# Side-chain replacements in a nanobody against a DUF1499 protein

The target, a DUF1499 domain-containing protein: MRKRTFLIGTALIAMSFGLTGCWGAESKAGGVADGKLAPCPDSPNCVSTQADLDDSYHRMEPIPFTGSLADAKSTILAAIESMPRTKVIVAAPTYIHAEFRTALFRYVDDVEFSINTDDGVIDFRSASRMGYGDMEANRKRMNALVAQIQN

The starting nanobody (VHH): EVQLVESGGGLVQPGGSLRLSCAASGRTDNTVVVGWYRQAPGKGRELVAGIDVVASKTGYADSVKGRFTISRDNAKNTLYLQMNSLRPEDTAVYYCAFLIRTITGTKARFYIYWGQGTLVTVSS

Here is the predicted structure of the unmutated complex.
Amino acid sequence: MRKRTFLIGTALIAMSFGLTGCWGAESKAGGVADGKLAPCPDSPNCVSTQADLDDSYHRMEPIPFTGSLADAKSTILAAIESMPRTKVIVAAPTYIHAEFRTALFRYVDDVEFSINTDDGVIDFRSASRMGYGDMEANRKRMNALVAQIQN
Amino acid sequence: EVQLVESGGGLVQPGGSLRLSCAASGRTDNTVVVGWYRQAPGKGRELVAGIDVVASKTGYADSVKGRFTISRDNAKNTLYLQMNSLRPEDTAVYYCAFLIRTITGTKARFYIYWGQGTLVTVSS
Repeated sequence: MRKRTFLIGTALIAMSFGLTGCWGAESKAGGVADGKLAPCPDSPNCVSTQADLDDSYHRMEPIPFTGSLADAKSTILAAIESMPRTKVIVAAPTYIHAEFRTALFRYVDDVEFSINTDDGVIDFRSASRMGYGDMEANRKRMNALVAQIQN
Repeated sequence: EVQLVESGGGLVQPGGSLRLSCAASGRTDNTVVVGWYRQAPGKGRELVAGIDVVASKTGYADSVKGRFTISRDNAKNTLYLQMNSLRPEDTAVYYCAFLIRTITGTKARFYIYWGQGTLVTVSS
């Protein structure tokens, strides 16, 4: 008797989620695979330096750099920390992941950088965890970061 | 194409009110976000109020929260901004914007359309 004691399925509920809105949604940061950050989804709340050239809404230009990997990493981290509502999650030698919160909709955006020394560029992706539209919030943030990194 | 025409700007005293309208025409069926931006002289354009139509969320910049109200009349295809308790720092050209989703083949593409702007001047 009692395999329904596996109300055990109910125990699984407690671990999956807190009752969170946009603030507690799961990260969409995908890391780097085969030299590439994850593609943007079929929603407007993402920008990527690796998006298709004809995908003008998602596409941004990669950041050129000429220096050591350590200098590029340090510059990126300094730029992130200069901006409001940020949290660095990963700071590996060639990969950085940070969280940003938007001002208007209060969405959490995942910002990822991949430093590619072979090509002399920094690639990036900025994507919202929640919502659909961003009215260029991801692009505006990345433009500000690029300006600081290139300063 | 989408055409947006703003109206309702003008000169108003501090503490006054204005209602901006944005009449949209053309292919607006796949509007996914709408918003009001403003640009003061010598400053960048800032988003002051927006509606994420898909997520059913409305948001305001902290500088206007409690004073401005964004609303939408789908039957008239018109976006509104009710501006109350106006201050001199609200002086700007106000623009409406529509973000439109289109599907080409198997991929979605996104385009922002802008109005020409309407001037709001708040001065004694």

The site consisted mostly of target loops, including Asp42 to Pro44, Tyr57 and His58, and Gly131 to Glu136, along with the stretch from Leu104 to Tyr107 that runs into a strand. All three of the nanobody's complementarity-determining regions (CDRs) met target Tyr132, while its framework residues Tyr37 and Leu47 lay against target Met135.

Residues are numbered sequentially along each chain, not by an antibody scheme. Every structure and change in binding described here was computed, so each is an estimate and none is a measurement. Each variant was compared with the current lead, the best design up to that point, beginning with the starting nanobody.

## 1. T102S

T102S left predicted affinity essentially unchanged. Neither threonine nor serine at this CDR3 position made a lasting contact with the target, so the missing methyl group probably mattered little. Binder Ile112 lost its contact with target Glu136 at no evident cost. The starting design remained the lead.

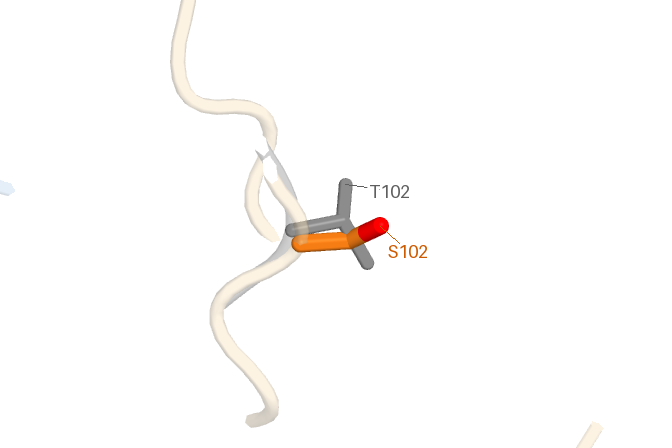
T102S, with no target residue near enough to draw; close-ups show old side chains in gray, new ones in orange and target residues in blue. Dashes in these pictures mark polar contacts in a single prediction; the text follows the consensus of the predictions, so the two can differ.

## 2. F110M

With F110M, predicted affinity held steady. In CDR3, Phe110 had rested against target Ser43, Pro44, Tyr57, His58 and Tyr132. Methionine, also hydrophobic but more flexible, kept Pro44, Tyr57 and Tyr132, which apparently sufficed despite some reshuffling of contacts elsewhere. It was not adopted.

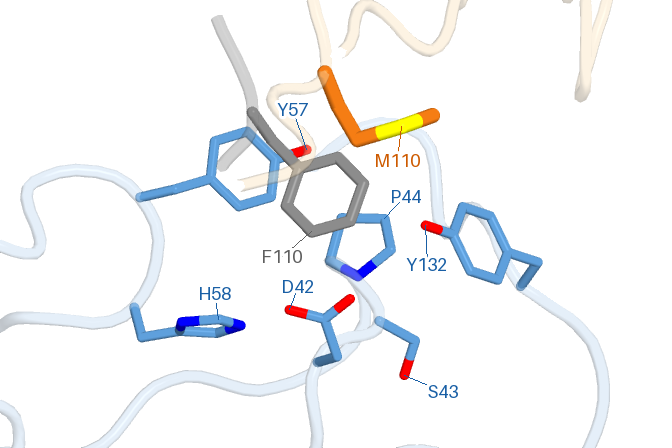
F110M among target Asp42, Ser43, Pro44, Tyr57, His58 and Tyr132.

## 3. V32E/F110Y

Predicted affinity fell with V32E/F110Y, and the variant could not be placed reliably on the target. Val32 in CDR1 and Phe110 had both touched target Tyr132. A new charge or hydroxyl group might have been hard to bury there, but either replacement could have been responsible.

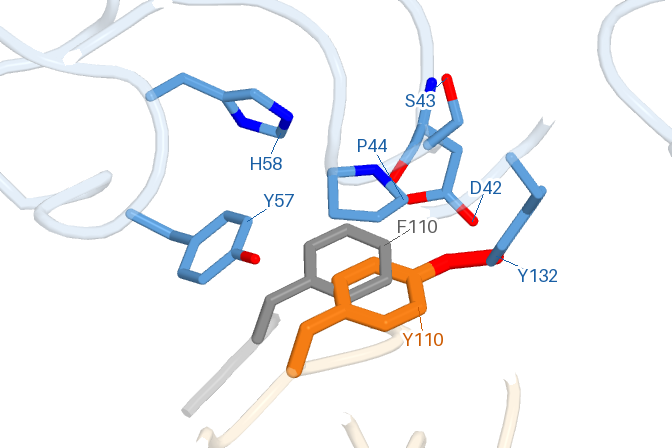
F110Y with target Ser43, Pro44, Tyr57, His58 and Tyr132.

## 4. I51T/F110N

I51T/F110N lowered predicted affinity and left the binding geometry uncertain. Ile51 in CDR2 had only grazed target Phe105, whereas Phe110 had been extensively engaged. Exchanging that ring for a small polar amide was a plausible cause, although threonine could also have unsettled CDR2.

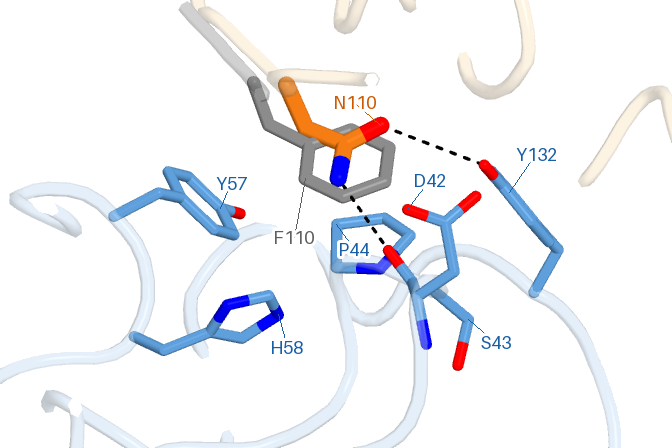
F110N near target Ser43, Pro44, Tyr57, His58 and Tyr132.

## 5. V34W/A97I

For V34W/A97I, predicted affinity dropped, and no dependable complex emerged. Val34 in CDR1 had made no persistent target contact, and Ala97 at the base of CDR3 had just brushed target Met135. Both replacements added bulk, and either may have crowded the nanobody's own structure.

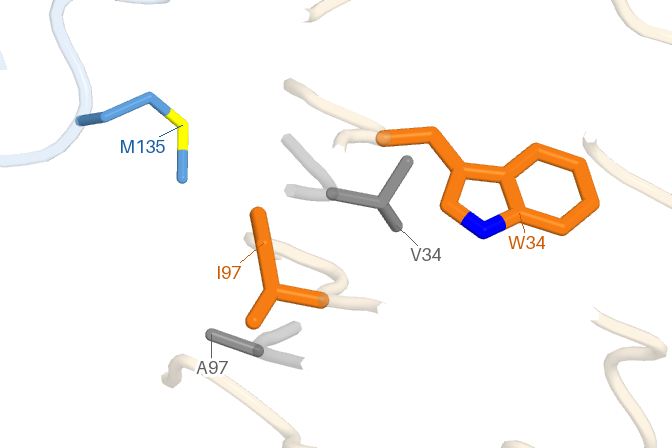
V34W and A97I with target Met135.

## 6. D52T/K57F

The CDR2 pair D52T/K57F reduced predicted affinity, with no clear placement on the target. Binder Asp52 had touched target Phe105 and formed hydrogen bonds to target Tyr107 and the backbone of Tyr132 and Gly133. Binder Lys57 had lain against the same Tyr107. Shorter, uncharged threonine probably could not reproduce the carboxylate's network, but the two replacements were not separated.

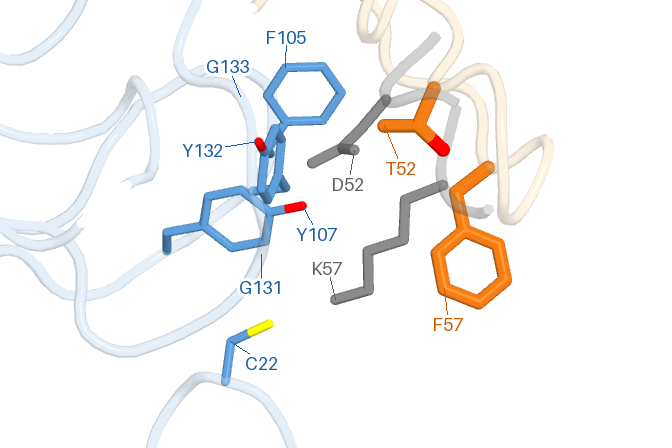
D52T/K57F, overlaid on the lead's pose, with target Phe105, Tyr107, Gly131, Tyr132 and Gly133.

## 7. T58R

T58R made no appreciable difference to predicted affinity. Threonine and arginine at this CDR2 position both merely skimmed target Phe105, so the added length and charge seemed to find no partner. The lead kept its threonine.

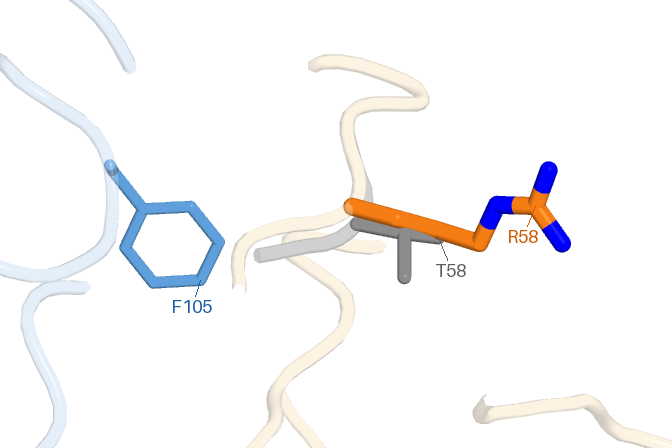
T58R beside target Phe105.

## 8. R101W

Predicted affinity declined with R101W. Arg101 in CDR3 had both leaned on target Tyr132 and formed a hydrogen bond with it, while the tryptophan variant had no trustworthy pose. A broad, rigid ring may have fitted poorly where a flexible chain had been.

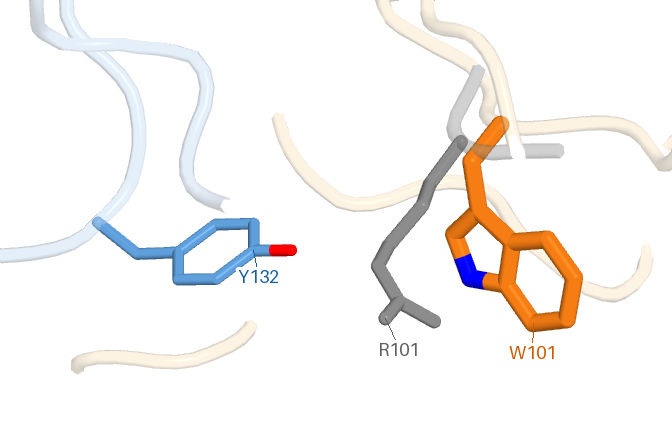
R101W, overlaid on the lead's pose, with target Tyr132.

## 9. A108T

A108T raised predicted affinity. Alanine at this CDR3 position had scarcely reached target Asp42, but the larger threonine settled against it, offering a hydroxyl group suited to an acidic neighbour. Binder Arg109 also gained a salt bridge with target Asp55. Both contacts may have helped, and this variant became the current lead.

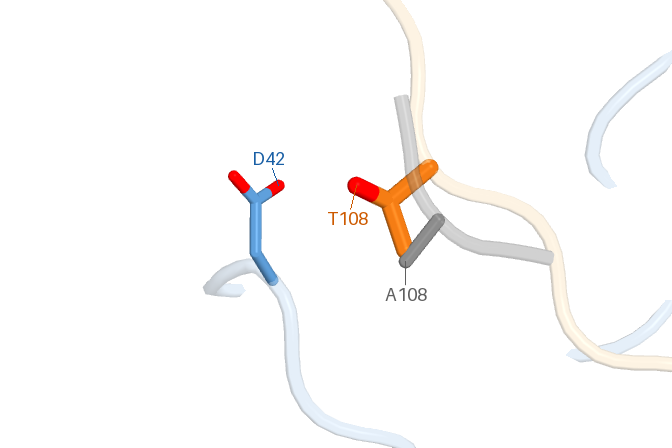
A108T beside target Asp42.

## 10. L99F

On the new lead, L99F sent predicted affinity down sharply. Leu99 in CDR3 had nestled against target Pro44 and Tyr57, but with phenylalanine the complex could not be modelled with confidence. Since both side chains are hydrophobic, size or shape was the likely problem. Leucine stayed.

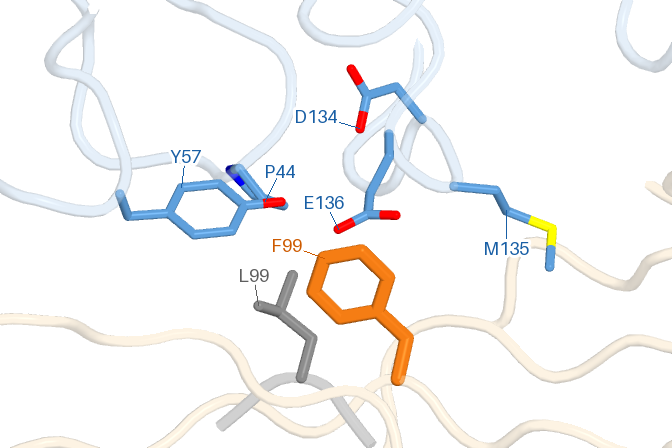
L99F among target Pro44, Tyr57, Asp134, Met135 and Glu136.

## 11. V54F

Predicted affinity fell with V54F. Val54 in CDR2 had sat against target Tyr132, and the phenylalanine variant gave no reliable arrangement of the two proteins. Aromatic rings can pack well together, but this spot may have lacked room for another.

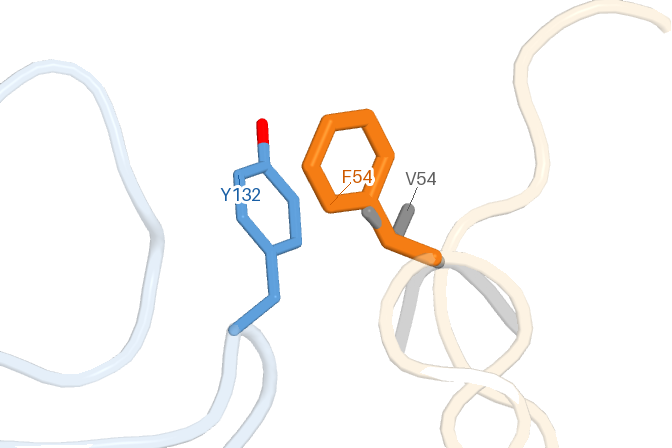
V54F next to target Tyr132.

## 12. V33A

V33A produced a large rise in predicted affinity. Alanine at this CDR1 position kept valine's contacts with target Gly133 and Met135, while binder Asp52 and Leu99 newly packed against Gly133. Glycine has no side chain, so trimming the residue opposite it probably let the binder approach the target backbone more closely. This variant, carrying V33A/A108T, took over as the current lead.

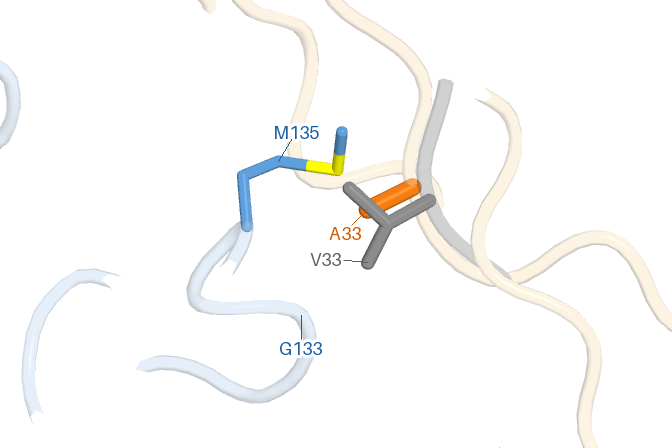
V33A facing target Gly133 and Met135.

## 13. V32F

With V32F, predicted affinity fell steeply. The ring kept valine's contact with target Tyr132 and added Pro44, and binder Lys107 gained a salt bridge with target Asp54. However, binder Phe110 lost its contact with Tyr132. The new ring may have disturbed its neighbour at a cost that outweighed the gains. The lead was unchanged.

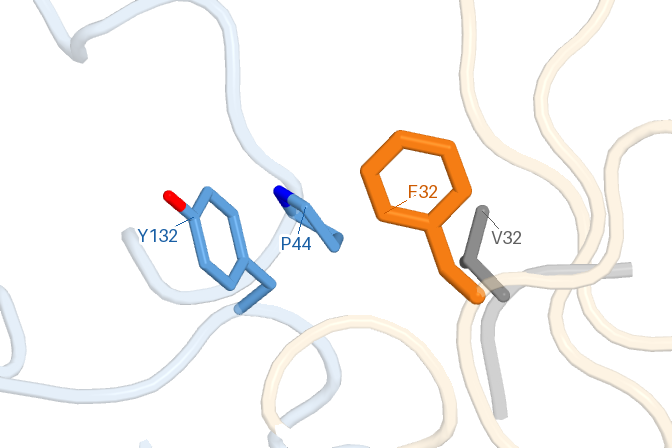
V32F with target Pro44 and Tyr132.

## 14. A55V

Predicted affinity stayed level with A55V. Both side chains at this CDR2 position rested on target Gly131, and valine's extra methyl groups reached nothing new. The position seemed to tolerate modest growth without rewarding it, and alanine was retained.

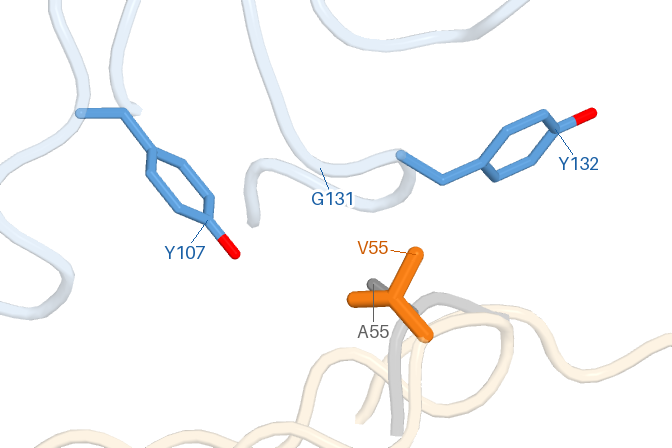
A55V near target Tyr107, Gly131 and Tyr132.

## 15. F110M

F110M, this time on the V33A/A108T lead, cut predicted affinity sharply. Methionine kept target Ser43, Pro44 and Tyr57 but lost Asp42, His58 and Tyr132. In variant 2, where the same replacement was neutral, it had still reached Tyr132. Together with variant 13, this suggested that contact between binder position 110 and that tyrosine mattered, and that tolerance of a replacement depended on its surroundings.

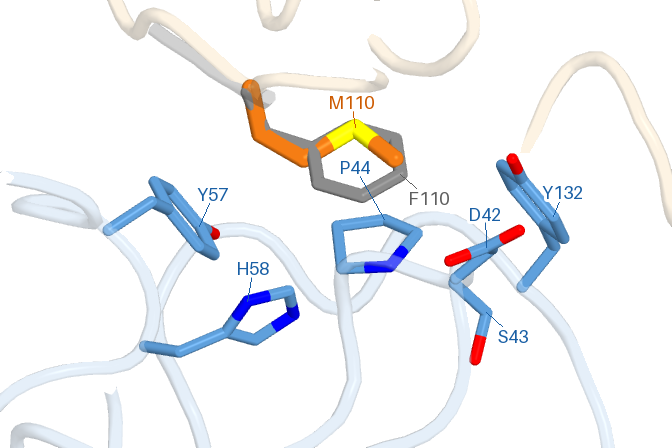
F110M in the V33A/A108T background, with target Asp42, Ser43, Pro44, Tyr57, His58 and Tyr132.

## 16. R101K

The conservative replacement R101K had little effect on predicted affinity. Arginine's hydrogen bond to target Tyr132 gave way to a glancing contact from lysine. That bond therefore seemed dispensable, making tryptophan's shape or lack of charge a likelier explanation for variant 8. The lead kept arginine.

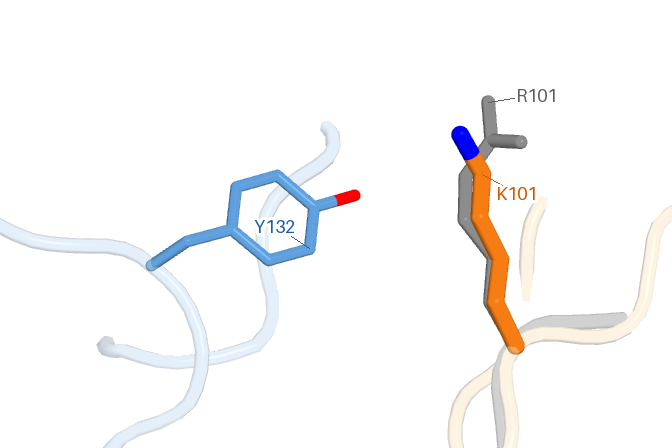
R101K beside target Tyr132.

## 17. F110H

Predicted affinity remained about the same with F110H. Histidine gave up target Asp42 and His58 but stayed against Ser43, Pro44, Tyr57 and Tyr132, adding a hydrogen bond to the last. Binder Lys107 also paired with target Asp54. The smaller, polar ring may have sufficed because it preserved the Tyr132 contact, but it did not displace the lead.

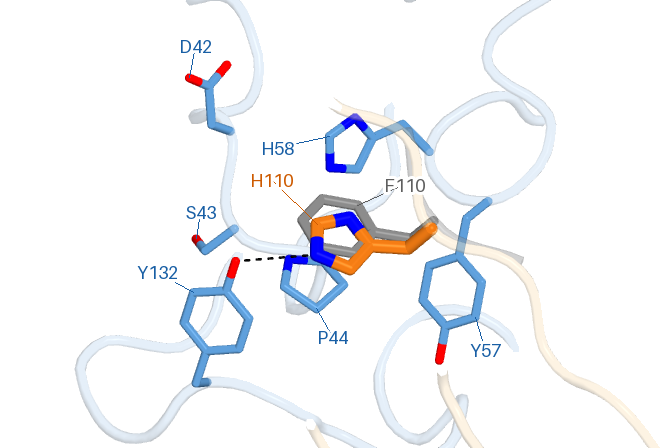
F110H among target Asp42, Ser43, Pro44, Tyr57, His58 and Tyr132.

## 18. V32F/I112K

V32F/I112K increased predicted affinity. Where Val32 had touched only target Tyr132, Phe32 also reached Pro44 and Gly133, and this time binder Phe110 stayed against Tyr132. In CDR3, Ile112 had touched target Tyr57 and Glu136; lysine let go of the tyrosine but formed a salt bridge with the glutamate. Nearby, binder Leu99 moved from target Pro44 to Met135, while binder Tyr37 lost its hydrogen bond to the Met135 backbone.

V32F alone had sharply lowered predicted affinity on the same lead, so adding I112K reversed the outcome, perhaps through charge pairing and a shift that accommodated the ring. I112K was never tried alone, leaving open whether Phe32 contributed any benefit. Both replacements were kept.

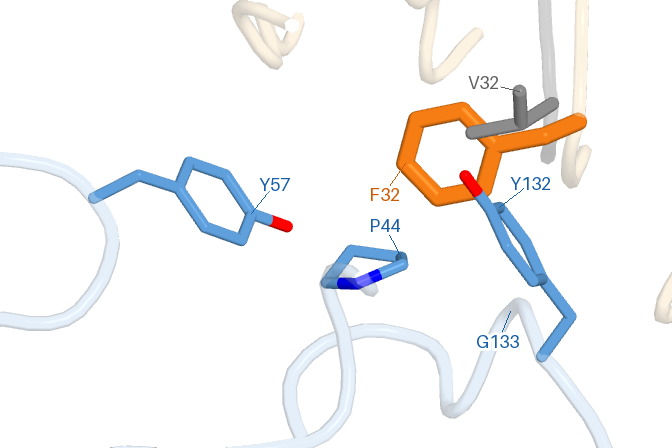
V32F in the double variant, with target Pro44, Tyr57, Tyr132 and Gly133.

## What this target wants from a binder

The best design overall carried V32F/V33A/A108T/I112K. Its interface was modelled with confidence, and its predicted affinity was far above that of the starting nanobody.

The final sequence: EVQLVESGGGLVQPGGSLRLSCAASGRTDNTFAVGWYRQAPGKGRELVAGIDVVASKTGYADSVKGRFTISRDNAKNTLYLQMNSLRPEDTAVYYCAFLIRTITGTKTRFYKYWGQGTLVTVSS

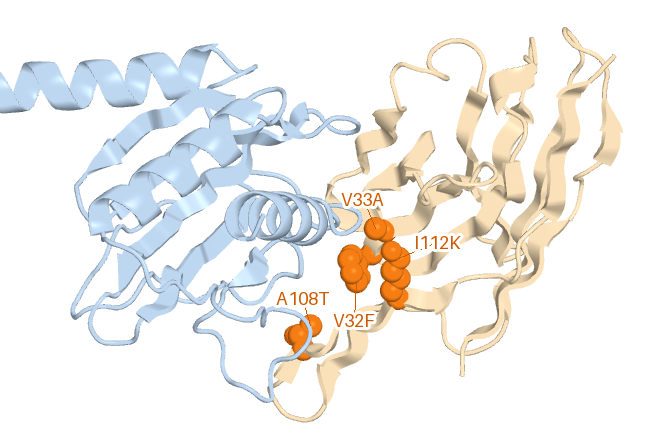
The final complex, with the target in pale blue, the binder in pale orange and the side chains that differ from the start as orange spheres.

The predictions favored a close fit around target Tyr132 and Gly133. On the binder, that meant a small alanine at 33, a compact valine at 54, a flexible basic residue at 101, and phenylalanine or histidine at 110 that stayed in contact with the tyrosine. Binder Asp52 supplied hydrogen bonds to this loop's backbone, while Tyr37, Leu47 and Leu99 gave target Met135 hydrophobic company, although the individual worth of positions 37, 47 and 52 was not isolated.

The target's acidic residues suited polar partners. In the final model, binder Thr108 formed a hydrogen bond with target Asp42, and binder Lys112 paired with target Glu136. Changes at binder positions 55, 58 and 102 made little difference.

The predictions argued against large aromatic side chains at binder positions 54, 99 and 101, methionine at 110 in the V33A/A108T background, and phenylalanine at 32 without Lys112. A new contact was most promising when it left the existing packing around target Tyr132 intact.